Researcher: How does a nanobody grip a sheet where acidic side chains lie among hydrophobic ones? That is the problem posed by this site on the histidine kinase domain of Klebsiella pneumoniae CitA.

Target: AVQHEHRNLISTIAGLLFLKRYNQALELIQQQSESHQKVIDFIARNFQDNHLAGLLIGKYYRAKELGLELIFDPACFVDRLPTALSHNEWISIVGNLLDNAYNASLRQPQGSKQIECLINSDGQEVIIEIADQGCGIDEALRDRIFERGVTSSASKDHGIGLWLVRSYVEQAGGSIVVENNIPFGTIFTLYIPLTR

Starting nanobody: QVQLQESGGGLVQPGGSLRLSCAASGFTVDSIKMNWVRQAPGEGREWVSSIVGNGDEAYYADSVKGRFTIARDNVKNTLYLLMDSLKSDDTAVYYCARIPSPLPEPRIDLGSWGQGTQVTVSS

Modeller: All structures and binding effects here are computed, not measured. Numbering runs sequentially along each chain, without an antibody scheme. Each mutant is made from and compared with the template, the best design so far.

Researcher: What about D30S in CDR1 with P100A in CDR3? D30 has no lasting contact, and P100 grazes target I187.

Modeller: Expected binding is about unchanged. Neither new residue holds the target, and there was probably little to lose.

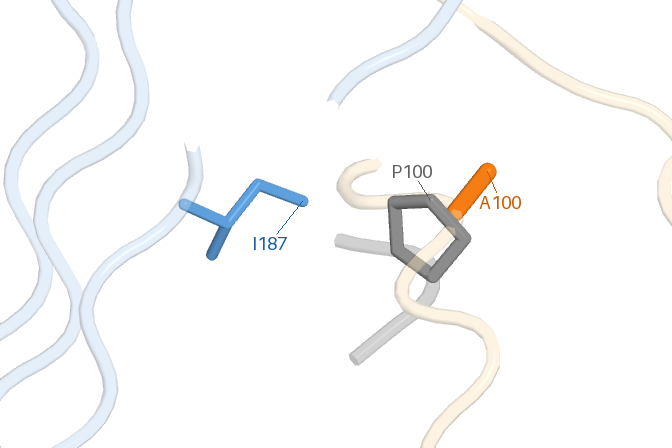
P100A near target I187, with the old side chain gray, the new orange and the target blue. In every panel, a dashed line is a polar contact in that particular model; the discussion ignores those that don't recur across predictions.

Researcher: And K33R, G55D and D109P, one in each CDR? Only K33 engages the target, hydrogen bonding to E116 and I182.

Modeller: This is expected to be a weaker binder. R33 adds a salt bridge to target E116 and P109 meets N120, but the nanobody shifts and its I32 leaves I71 and E116, which may outweigh the gains.

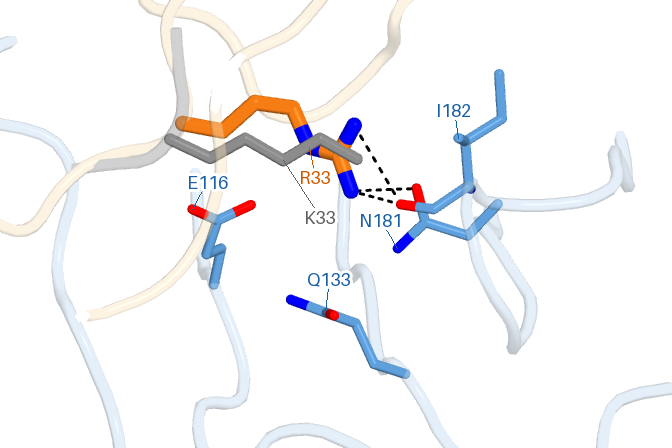
K33R with target E116, N181 and I182.

Researcher: Suppose that lysine changes by K33H, alongside G26L in CDR1, where glycine skims target P74?

Modeller: A far weaker binder is expected. No reliable pose emerges, so contacts cannot explain why.

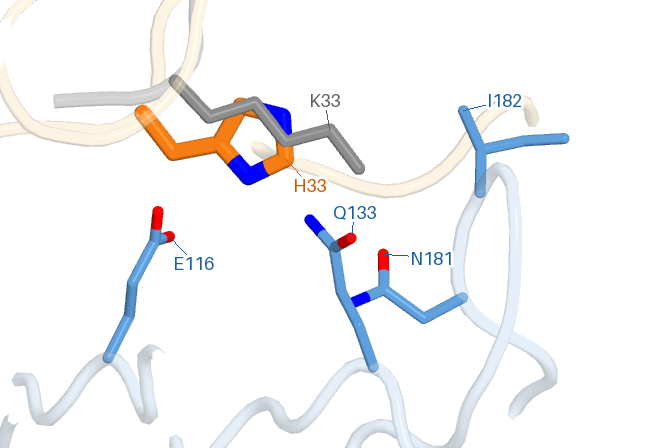
K33H with target E116, N181 and I182.

Researcher: V52N in CDR2 and E105L in CDR3 replace residues without stable contacts. What follows?

Modeller: The mutant is expected to be a stronger binder and becomes the template. N52 brushes target S112 and Q133, while L105 rests on I127. Trading a negative charge for a hydrophobic group plausibly suits this acidic sheet, though neither mutation is isolated.

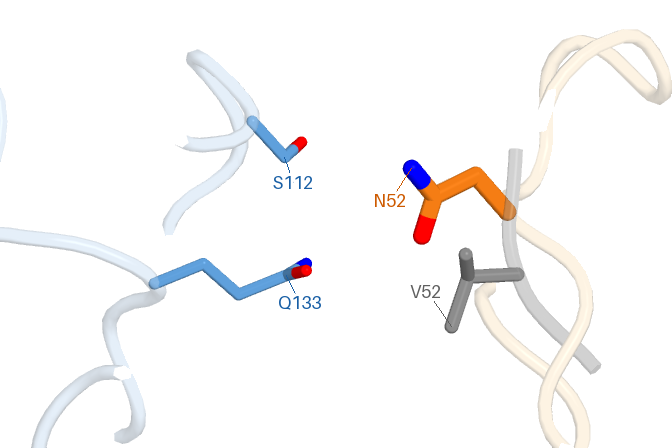
V52N with target S112 and Q133.

Researcher: What of S31F in CDR1 with R98H in CDR3? S31 grazes target I71, while R98 pairs with D73 and leans on P74.

Modeller: Expect a much weaker binder, with no dependable pose. Histidine is shorter and mostly neutral, so it may forfeit the salt bridge, but the bulky F31 could also matter.

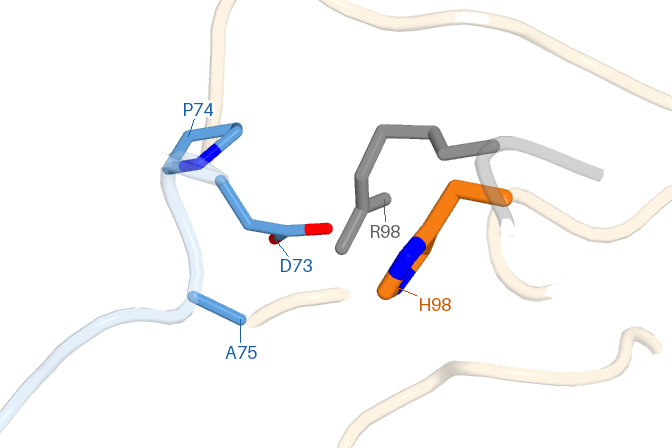
R98H with target D73, P74 and A75.

Researcher: Take N52L with I99R and S101R in CDR3. N52 brushes target S112 and Q133, I99 lies against E129, and S101 skims E129, E179 and T189.

Modeller: Predicted binding stays level, so the template stands. R99 forms salt bridges with target E129 and E179, R101 with E179, and L52 remains marginal. The cost of stripping water from those charges may offset their pairing.

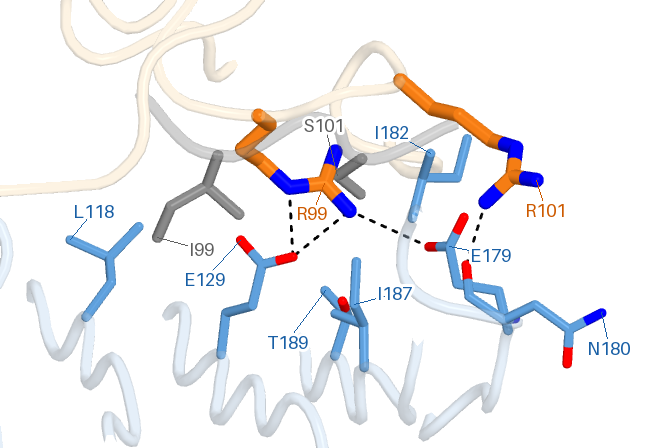
I99R and S101R with target E129, E179 and I182.

Researcher: How about R98E, L105S and P106K in CDR3? The old residues contact target D73 and P74, I127, and Y191, respectively.

Modeller: That is expected to be a far weaker binder, and its placement is uncertain. E98 might repel target D73, while the other mutations remove nonpolar surface.

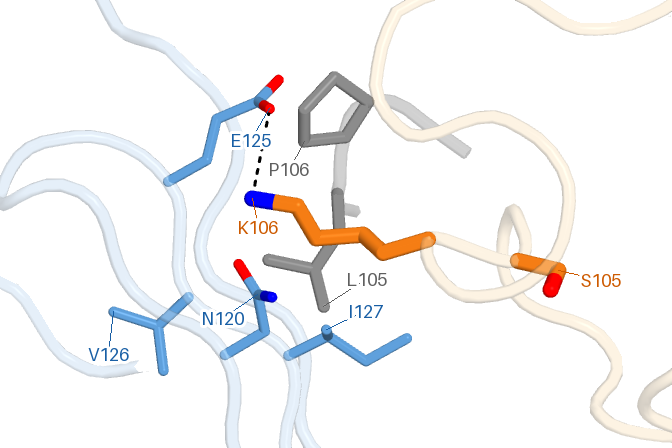
P106K and L105S near target E125 and I127, with the old binder laid onto the new pose.

Researcher: And I99R, L105D and L110F in CDR3? I99 touches target E129, L105 touches I127, and L110 sits against A75, N120 and I127.

Modeller: Here a stronger binder is expected, and all three enter the template. R99 bridges to target E129 and E179, D105 meets Y191 with packing and a backbone hydrogen bond, and F110 additionally reaches L118. Charge pairing and fuller packing may both contribute.

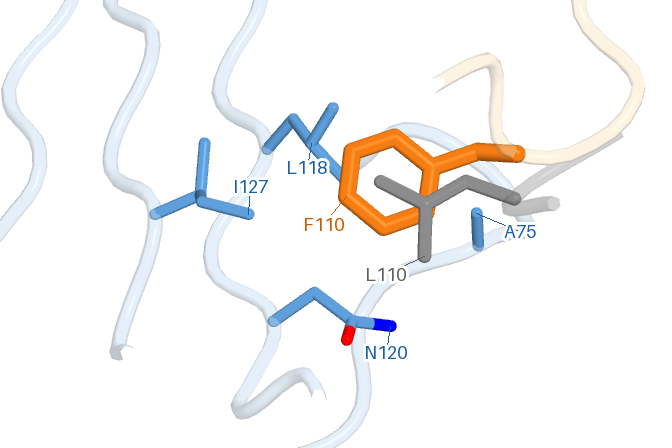
L110F with target A75, L118, N120 and I127.

Researcher: What about S101R with D105L? S101 grazes target E179, and D105 has those Y191 contacts.

Modeller: The pair is expected to make a stronger binder and is carried forward. R101 pairs with target E179, hydrogen bonds to the N180 backbone and lies along I182. L105 keeps both Y191 contacts, and binder R107 regains a salt bridge to E125. A more positive loop probably suits this acidic surface.

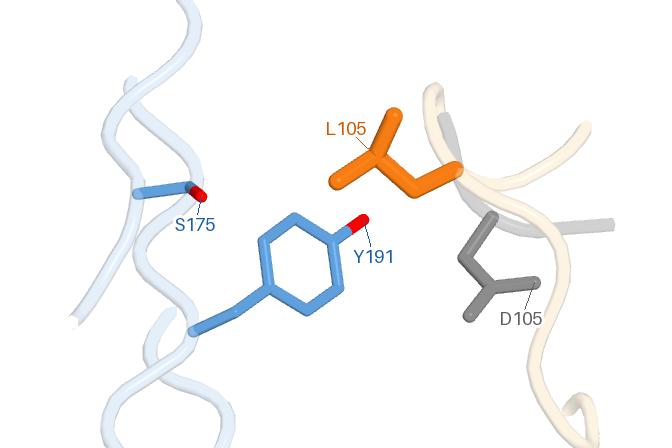
D105L with target S175 and Y191.

Researcher: Then R101L, replacing that arginine, with N52L, where asparagine now hydrogen bonds to target Q133?

Modeller: Neither a stronger nor a weaker binder is expected, and the template stays. L52 rests on target S112 and L101 on I182, while binder R99 gains salt bridges to D73 and E116. These may compensate for the lost polar contacts.

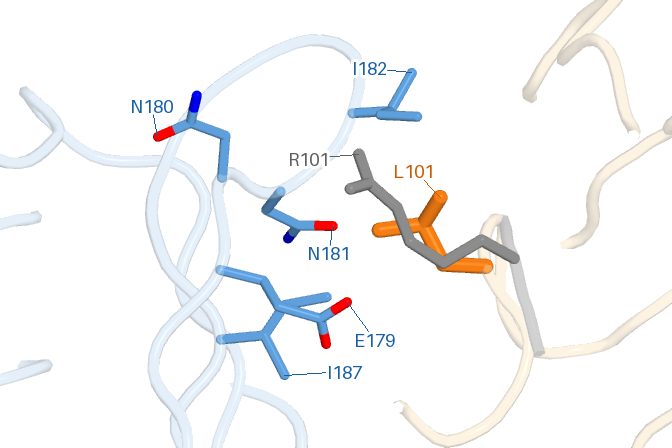
R101L with target E179, N180 and I182.

Researcher: What if N52L, at the same Q133 contact, accompanies F110H? F110 covers target N120 and I127.

Modeller: The expectation is a far weaker binder. L52 again meets target S112, but H110 holds nothing steadily and the pose moves. Since N52L appears in two neutral mutants, losing the hydrophobic ring is the likelier cause.

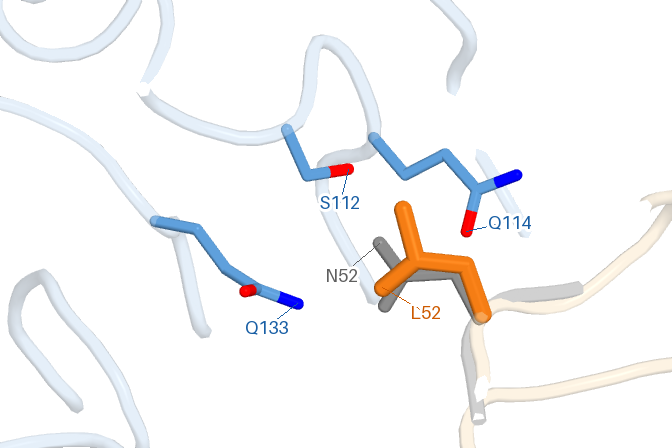
N52L with target S112, Q114 and Q133.

Researcher: And N54Y with Y59W in CDR2? N54 hydrogen bonds to target E69, and Y59 lies on P183 and F184.

Modeller: Together they are expected to give a weaker binder. Y54 only skims target E69 and Q114, W59 loses F184, and binder I32 slips from its partners. The larger rings may fit poorly.

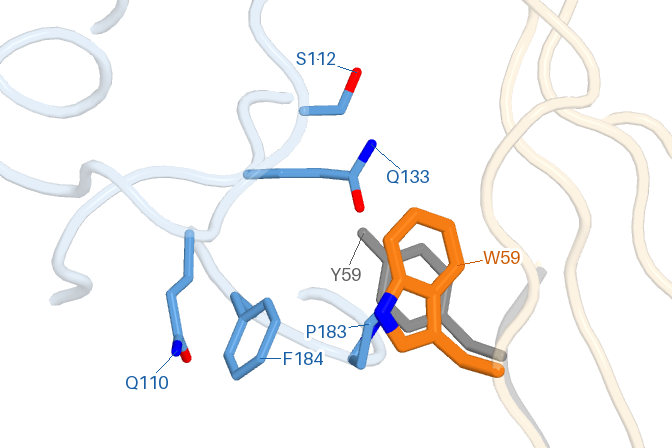
Y59W with target P183 and F184.

Researcher: Consider L105I, R107L and F110S in CDR3. L105 holds target Y191, R107 pairs with E125 and touches I127 and Y191, and F110 covers N120 and I127.

Modeller: This mutant is expected to be a much weaker binder. I105 contacts target I127 and Y191, but L107 merely grazes D122 and G123, and S110 disengages. Losing both a salt bridge and hydrophobic cover probably explains it.

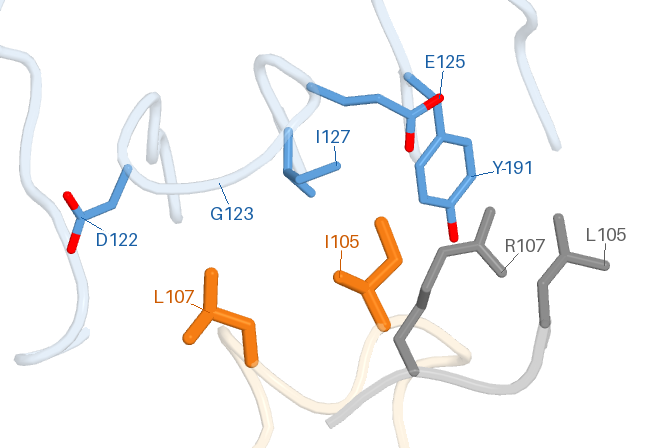
L105I and R107L near target E125, I127 and Y191, with the old binder laid onto the new pose.

Researcher: What about I32L in CDR1 with G53A in CDR2? I32 nestles against target I71, D73 and E116, and the G53 backbone bonds to Q114.

Modeller: A weaker binder is expected. A53 keeps its bond, but L32 sits on target D73 and P74 in a shifted pose. Altered branching or the added methyl may disturb the fit.

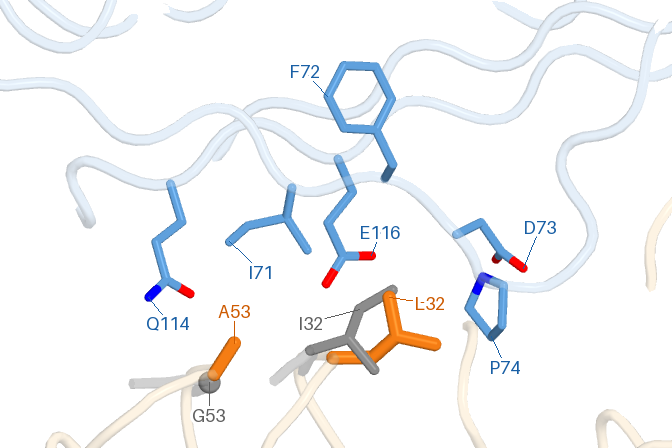
I32L and G53A with target I71, D73, P74, Q114 and E116.

Researcher: Which design comes out best overall?

Modeller: The template carrying V52N, I99R, S101R, E105L and L110F. It is expected to be a far stronger binder than the start, and its interface is modelled with confidence.

Sequence: QVQLQESGGGLVQPGGSLRLSCAASGFTVDSIKMNWVRQAPGEGREWVSSINGNGDEAYYADSVKGRFTIARDNVKNTLYLLMDSLKSDDTAVYYCARRPRPLPLPRIDFGSWGQGTQVTVSS

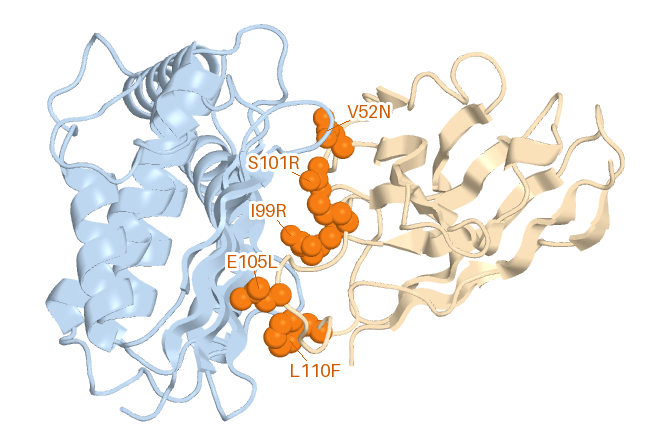
The final complex, with the target pale blue, the binder pale orange and side chains that differ from the start as orange spheres.

Researcher: So what does this target want from a binder?

Modeller: The predictions favor a CDR3 that combines positive charge with hydrophobic packing. Binder R98, R99 and R107 meet target D73, E129 and E125. A large hydrophobic residue at binder position 110 covers target N120 and I127, leucine at 105 rests on Y191, and either arginine or leucine at 101 lies against I182. Elsewhere on the binder, they favor keeping I32, K33, G53, N54 and Y59.

They disfavor replacing R98, putting polar residues at 110, and reshaping those CDR1 and CDR2 contacts. Extra salt bridges do not always raise predicted affinity, and because the mutations come in groups, each position's preference remains an inference.